User: The target is an ASCH domain-containing protein from Actinomycetes.

Target sequence: MLIRPTELDALVSGDIDLAFRRWDRPRLRVGTRMRTKVGLVEVTEVETVPLRSITARDAHRAGAATRADLLGRLADHPERPVFRIGLRFAGADPRIALRQDAALTEDERSTLLARLDR

Starting nanobody, numbered sequentially: QVQLQESGGGLVQAGGSLRLSCAASGSTVGLIGNGWYRQAPGKQRELLASIYIDGSTKYADSVKDRFTISRDNAKNTVYLQINSLKPEDTAVYYCNSDRLLLLSGGEDYWGQGTQVTVSS

A model of the two together, with the target as the first chain:
């Protein structure tokens, strides 16, 4: 997932918790945890919605300044349904912390990372 | 800035098998929703299979017991194993991915396609 740095901070704070997409099919599943630079982001909702149901508050929750800005980004492929995607910060990524922990030996680090990957 | 490249197509006799590959290169961070489609001449493009980040899969009913999607994350490659091929499977096969940006409608990435031709 590619997220701008200010959007990542807003995900951590909870100020951003939505994304909107024009998709021909679902591309994410509810419950998926995606690794990002700030940690894990969980998908909480994947649903089709009518374009008219998107509010100015929804646009702000998706990091858009206005409803019009968000709708302009959804103008391509009007034949595709609009997907509403819920997102939430789901904590630090322990793999990032383990790789950066200078107190661990390489053997200890490798062992802990292998257990997390299982 | 993302390139998807399909390979593995060709001519095969009915009942045969092929393994299609979709290699991703360039800026591959954040790619989601890997899927395989096909399009026969004069037909609409048809979704065949999807693989999600968690490794779960979904298949079209028309191919469910014959096709298998899989992924090798180390190689940035998604595969479609296509078995028990029939002449009606003749088509160009495409792979597809998306990149999730919070403020955008997203952009699909498509490969150029690989031709599968099944002779009787």
């Amino acid at each position: 997932m590619l997220i701008r740095p200010t959007e990542l901070d807003a995900l951590v704070s909870g100020d951003i918790d939505l994304a909107f997409r024009r998709w021909d099919r679902p591309r994410l599943r509810v419950g998926t945890r995606m690794r990002t630079k700030v940690g894990l982001v969980e998908v909480t909702e994947v649903e089709t919605v009518p374009l008219r149901s998107i509010t100015a508050r929804d646009a702000h929750r998706a990091g858009a300044a206005t409803r019009a800005d968000l709708l302009g980004r959804l103008a391509d492929h009007p034949e595709r349904p609009v997907f509403r995607i819920g997102l939430r910060f789901a904590g630090a990524d322990p793999r990032i912390a383990l790789r950066q922990d200078a107190a661990l030996t390489e053997d200890e680090r490798s062992t802990l990372l292998a257990r997390l990957d299982r | 800035q993302v390139q998807l490249q399909e390979s593995g197509g060709g001519l095969v006799q009915a009942g045969g098998s092929l393994r299609l590959s979709c290699a991703a290169s360039g800026s591959t961070v954040g790619l989601i929703g890997n899927g395989w489609y096909r399009q026969a001449p004069g037909k609409q493009r048809e979704l065949l299979a999807s693989i999600y980040i968690d490794g779960s899969t979904k298949y079209a009913d028309s191919v469910k017991d014959r096709f298998t999607i899989s992924r090798d994350n180390a190689k940035n490659t998604v595969y479609l194993q296509i078995n028990s091929l029939k002449p009606e499977d003749t088509a160009v096969y495409y792979c597809n991915s998306d990149r999730l940006l919070l403020l955008s409608g997203g952009e699909d990435y498509w490969g150029q396609g690989t031709q599968v031709t099944v002779s009787s």

Expert: All structures and outcomes here are computed predictions of the interface, not measurements.

User: What happens with D to R at position 98 and L to Y at position 102, both in the nanobody's CDR3?

Expert: The pair scores far below the starting design, which remains the current lead. Originally, D98 hydrogen-bonds to target W23 and lies against target R27, while L102 touches target E7 and L11. The variant has no reliable pose. An arginine beside R27 may be repelled, but either substitution could be responsible.

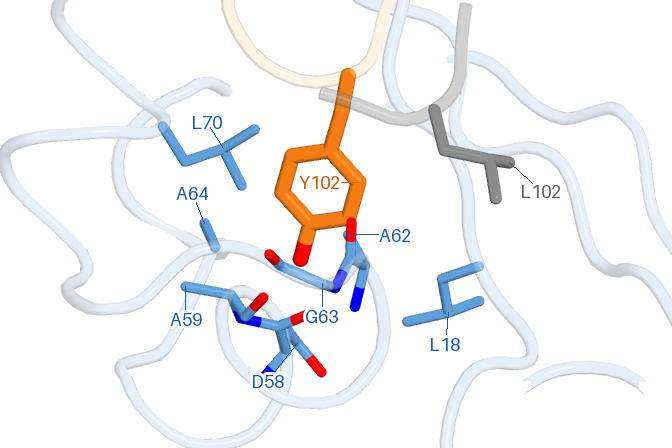
L to Y at position 102, overlaid on the earlier pose near target L18, A62 and L70, with the old side chain gray, the new orange and target residues blue. Only one of the repeated predictions is pictured each time, with dashes for its possible hydrogen bonds; only those that persist from model to model count as bonds in the text.

User: And D to S at position 54, in CDR2?

Expert: It is expected to hurt greatly. No dependable pose emerges, yet D54 has no consistent target contact to lose, so the contacts don't explain this.

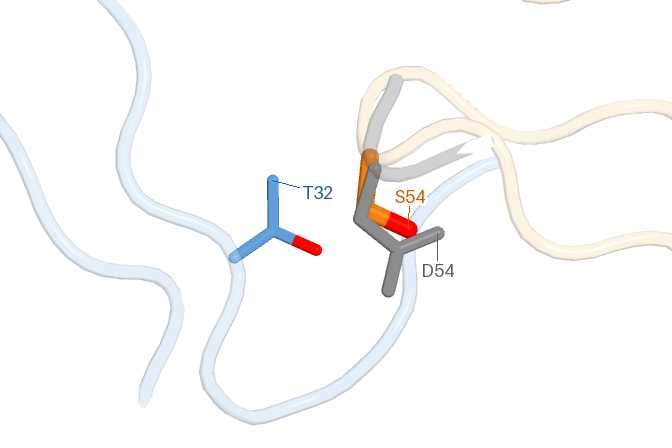
D to S at position 54, overlaid on the earlier pose near target T32.

User: What about I to V at position 53 with G to W at position 105?

Expert: The prediction is essentially unchanged, so the current lead stays. The shorter V53 keeps target T32 but loses M34. W105 rests against target R73, replacing glycine's backbone hydrogen bond to it, and binder L100 picks up target L87. Gains and losses may cancel.

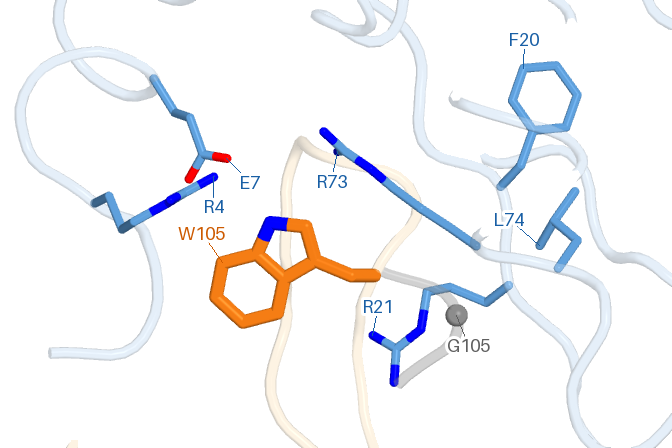
G to W at position 105, with target F20, R21, R73 and L74.

User: How does S to I at position 104 fare?

Expert: It comes out far ahead in the prediction and becomes the current lead. S104 offers only a backbone hydrogen bond to target R21, whereas isoleucine nestles among target A62, A64, L70, R73 and L74. Covering this largely nonpolar patch probably drives the gain. The surrounding CDR3 contacts also shift: binder L102 replaces L101 in bonding to target R21, and binder L103 gains target I3 and A19.

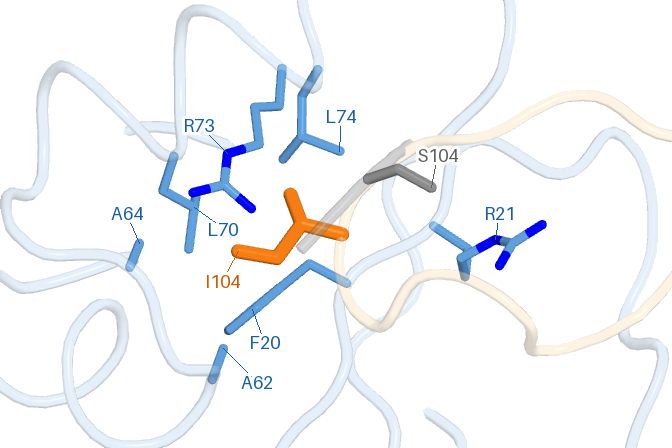
S to I at position 104, with target A62, A64, L70, R73 and L74.

User: What of I to L at position 32, in CDR1, with G to P at position 105?

Expert: Together they are expected to reduce affinity, and neither is kept. L32 touches target W23 and L28 just as isoleucine does. In the current lead, G105 makes backbone hydrogen bonds to target F20 and R21; proline, which has no amide hydrogen, leans on target R73 instead. Binder G33 also loses its bond to target R25. Proline is the likelier cause, though it isn't tested alone.

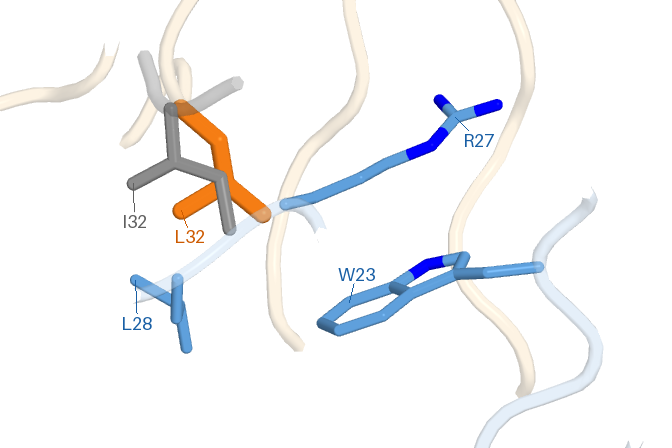
I to L at position 32, with target W23, R27 and L28.

User: Suppose we take D to A at position 98 and D to T at position 108?

Expert: That variant falls far behind in the prediction. In the current lead, D98 forms a salt bridge with target R21 and a hydrogen bond with W23, while D108 pairs with target R27 and R80. Without them no convincing pose remains, which suggests that this arginine-rich surface needs at least one of these acids.

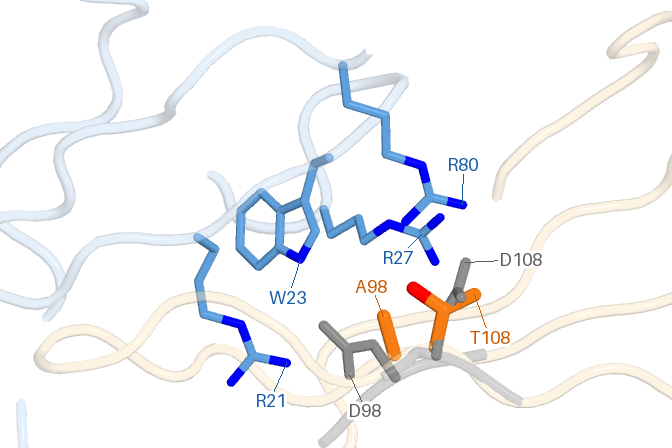
D to T at position 108 and D to A at position 98, overlaid on the earlier pose near target R21, W23, R27 and R80.

User: And N to T at position 34, in CDR1?

Expert: It scores level with the current lead and isn't adopted. Both side chains only graze target R25, so little seems to be at stake.

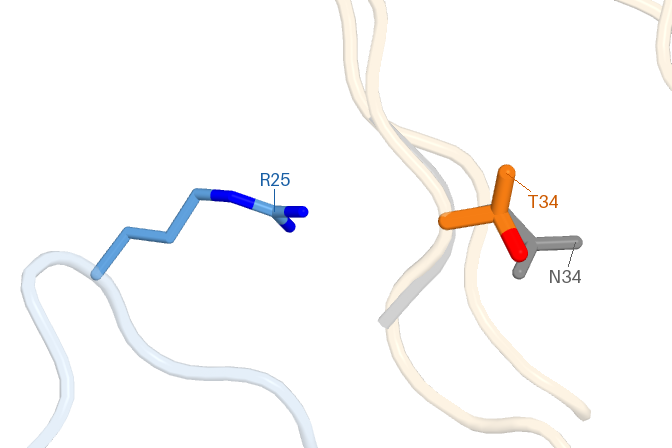
N to T at position 34, beside target R25.

User: What do K to D at position 58 and G to A at position 106 do?

Expert: They are expected to help, and both enter the current lead. In CDR2, K58 brushes the like-charged target R29, whereas D58 forms a salt bridge with it. A106 lightly touches target R22, H77 and R80, besides the R21 that glycine grazes. Nearby, binder G105 gains a backbone bond to target R22, and binder E107 loses both a bond to target H77 and an unfavorable approach to D76. The charge reversal is an appealing explanation, but its share can't be separated.

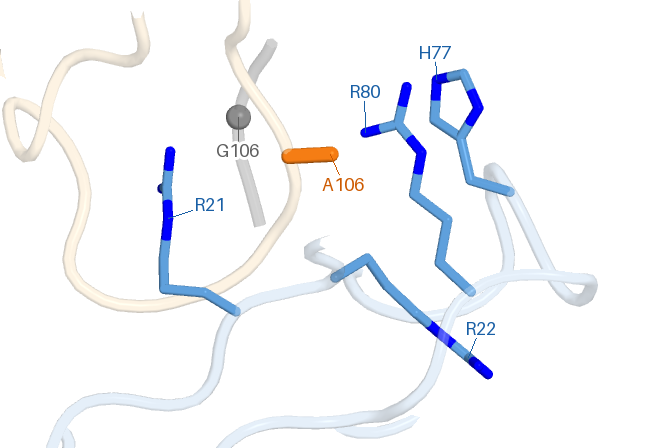
G to A at position 106, with target R21, R22, H77 and R80.

User: How about G to S at position 33?

Expert: No real difference is predicted, so glycine stays. Its backbone hydrogen-bonds to target R25 and R27, while serine simply sits against R27. Binder N96 also loses its bond to target R25, and the contacts don't show why these losses cost so little.

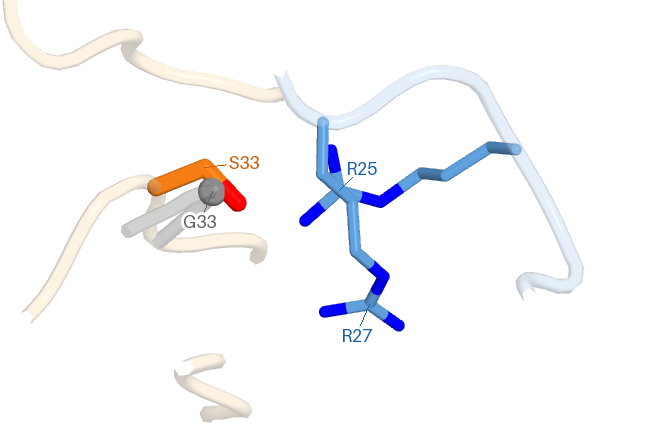
G to S at position 33, with target R25 and R27.

User: And V to L at position 29 with G to S at position 30?

Expert: The pair scores about the same as the current lead and is set aside. The original CDR1 residues only skim target M1 and L2. L29 now bonds to the backbone of target M1, and S30 to those of M1 and R35. However, binder R99 and L101 lose backbone bonds to target R21 and L2 respectively, perhaps offsetting the gain.

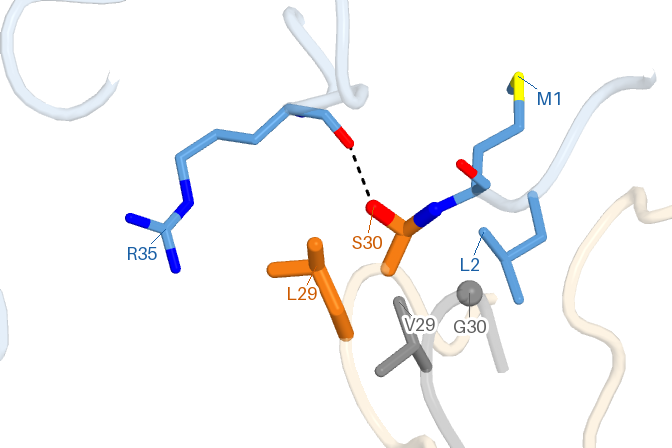
G to S at position 30 and V to L at position 29, with target M1, L2 and R35.

User: What does L to I at position 103 do?

Expert: It is expected to hurt. Leucine fits against target I3, E7, I16 and A19, and its backbone bonds to F20. Isoleucine keeps only E7, and binder I104 loses target A64. Branching closer to the backbone apparently suits this spot poorly.

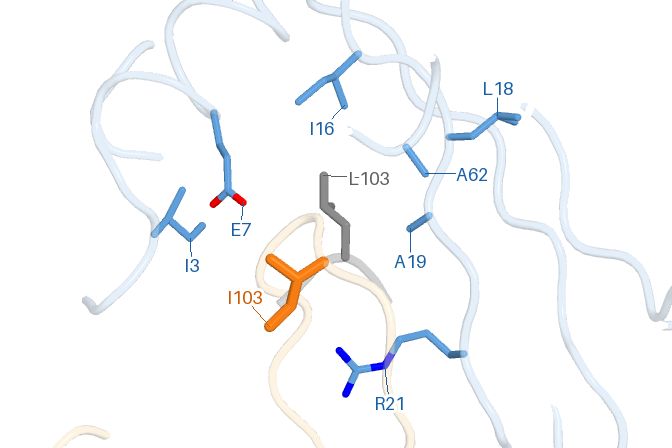
L to I at position 103, with target I3, E7, I16 and A19.

User: And I to W at position 104?

Expert: Tryptophan scores below the current lead. It keeps target A62, A64, L70 and R73, adds F20 and D69, and hydrogen-bonds to the A62 backbone. But it gives up L74, while binder D98 loses target R27 and binder R99 its bond to target R21. The bulky ring may reach more of the target at the expense of the loop's fit.

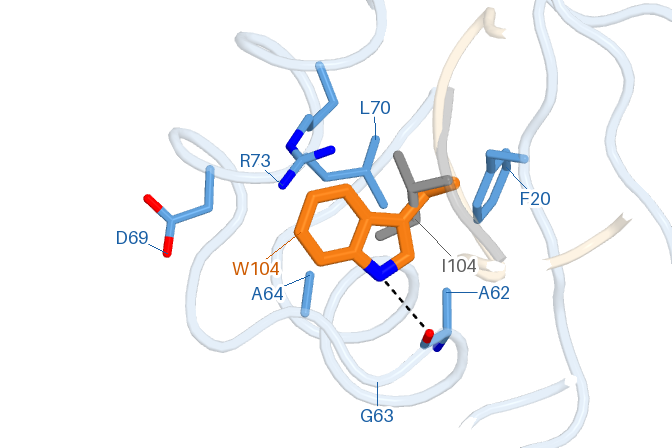
I to W at position 104, with target F20, A62, A64, D69, L70 and R73.

User: What about L to Y at position 103 with I to L at position 104?

Expert: This trial lands far behind in the prediction. Y103 touches target R4 and E7, losing I3, I16, A19 and the backbone bond to F20. L104 leaves the patch around target L70 and makes only a backbone bond to R21. Both hydrophobic anchors are displaced, though the tyrosine could be pulling its neighbor away.

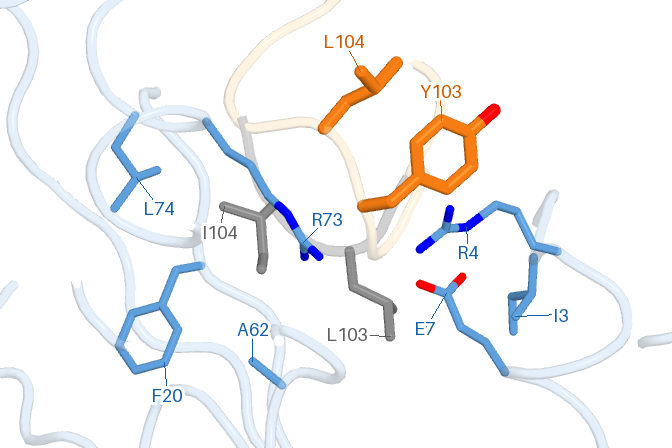
L to Y at position 103 and I to L at position 104, with target I3, R4, E7, F20 and R73.

User: How does Y to H at position 52 compare?

Expert: It is expected to reduce affinity. Tyrosine in CDR2 lies along target R27, L28 and R29. The smaller, more polar histidine misses L28, and binder S50 loses its hydrogen bond to target R25. The larger ring probably covers this loop better.

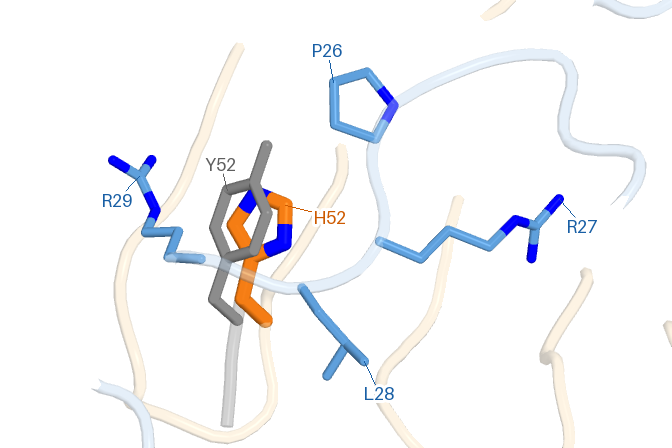
Y to H at position 52, with target R27, L28 and R29.

User: And G to N at position 30 with R to D at position 99?

Expert: The pair scores above the current lead and replaces it. Where glycine makes only glancing contact, N30 presses on target L2 and hydrogen-bonds to the R35 backbone. D99 gives up R99's backbone bond to target R21 and just grazes L2, while binder A106 settles against target D76 and H77 and bonds to R80. Added negative charge may suit this basic surface, but neither substitution is isolated.

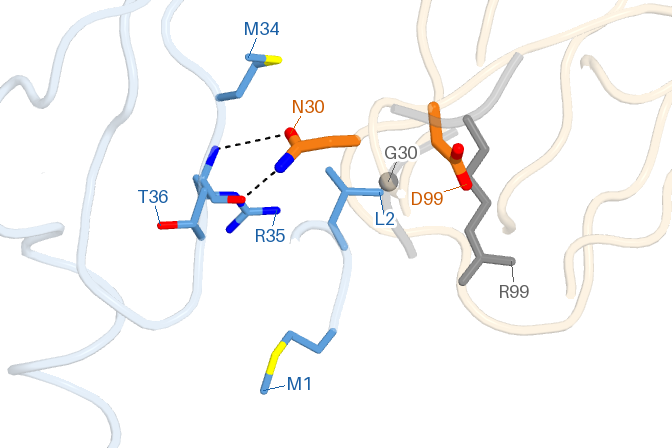
G to N at position 30 and R to D at position 99, with target M1, L2 and R35.

User: What happens with G to Y at position 105?

Expert: A large drop in affinity is predicted. Glycine bonds to the backbones of target F20 and R22; tyrosine loses this and hardly reaches R21. Binder L101 and L103 lose their backbone bonds to target L2 and F20 too. Tryptophan is tolerated here in the starting design, so the need for glycine probably arises with the loop arrangement that follows the arrival of I104.

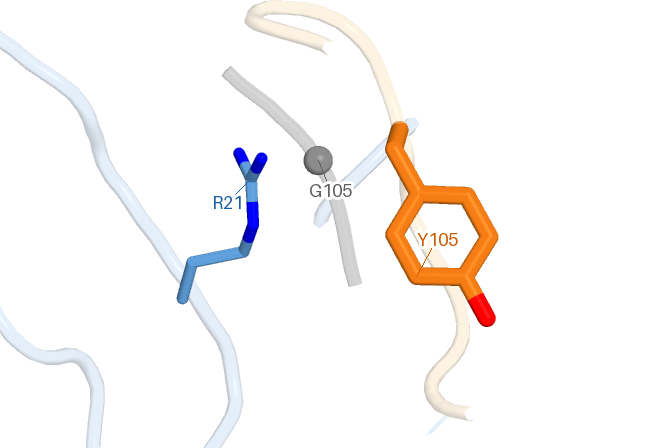
G to Y at position 105 near target R21, with the earlier binder overlaid on the new pose.

User: What about D to V at position 54 with D to R at position 98?

Expert: They are expected to hurt severely. D54 only brushes target R29, but D98 engages target R21 and W23, and the variant has no trustworthy pose. Arginine would put like charges together, although replacing D54 alone, with serine, is already very costly in the prediction.

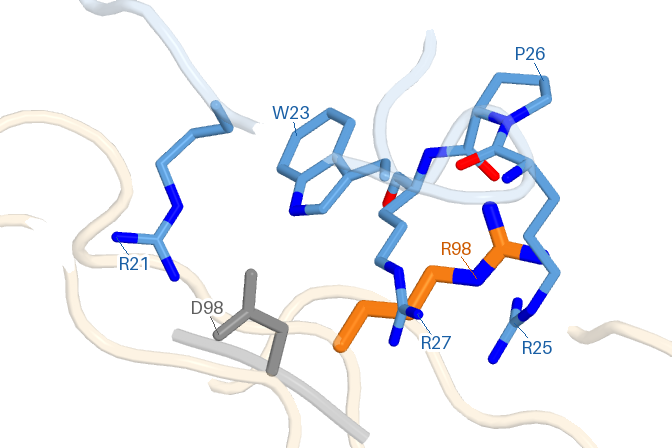
D to R at position 98, overlaid on the earlier pose near target R21, W23 and R27.

User: And D to V at position 54 with D to M at position 108?

Expert: These score far below the current lead, with no settled pose. Methionine cannot replace D108's salt bridges to target R27 and R80, but the accompanying loss of D54 leaves the cause uncertain.

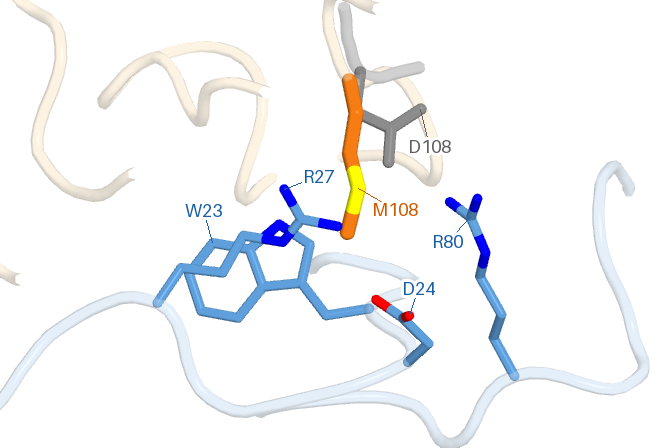
D to M at position 108, overlaid on the earlier pose near target D24, R27 and R80.

User: Which design is best overall, and what does this target want?

Expert: The best carries G to N at position 30, K to D at position 58, R to D at position 99, S to I at position 104 and G to A at position 106. It scores far above the start, with a confidently predicted interface.

Its sequence: QVQLQESGGGLVQAGGSLRLSCAASGSTVNLIGNGWYRQAPGKQRELLASIYIDGSTDYADSVKDRFTISRDNAKNTVYLQINSLKPEDTAVYYCNSDDLLLLIGAEDYWGQGTQVTVSS

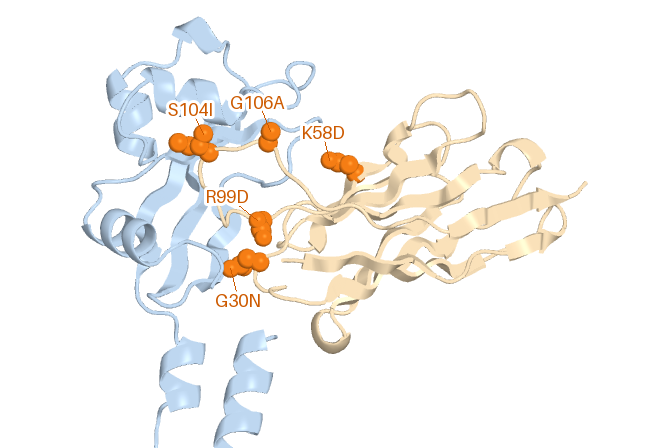
The final complex, with the target pale blue, the binder pale orange and the side chains that differ from the start as orange spheres.

The predictions favor a closely fitted hydrophobic CDR3. Binder position 104 does best with isoleucine against target A62, A64, L70 and L74, and position 103 with leucine against target I3 and A19. Beside them, G105 pairs with the backbone of target F20 and R22. In CDR2, tyrosine at position 52 covers target R27 to R29, while binder Y37, S50 and N96 hydrogen-bond to target R25.

They also favor acids facing the target's arginines: binder D98 with R21, D108 with R27 and R80, and D58 with R29, although these are only ever changed alongside other positions. Binder D54 is worth keeping despite its scant contact. The predictions argue against removing these acids, placing arginine at 98, reshaping the side chains at 103 and 104, or crowding position 105 once I104 is in place.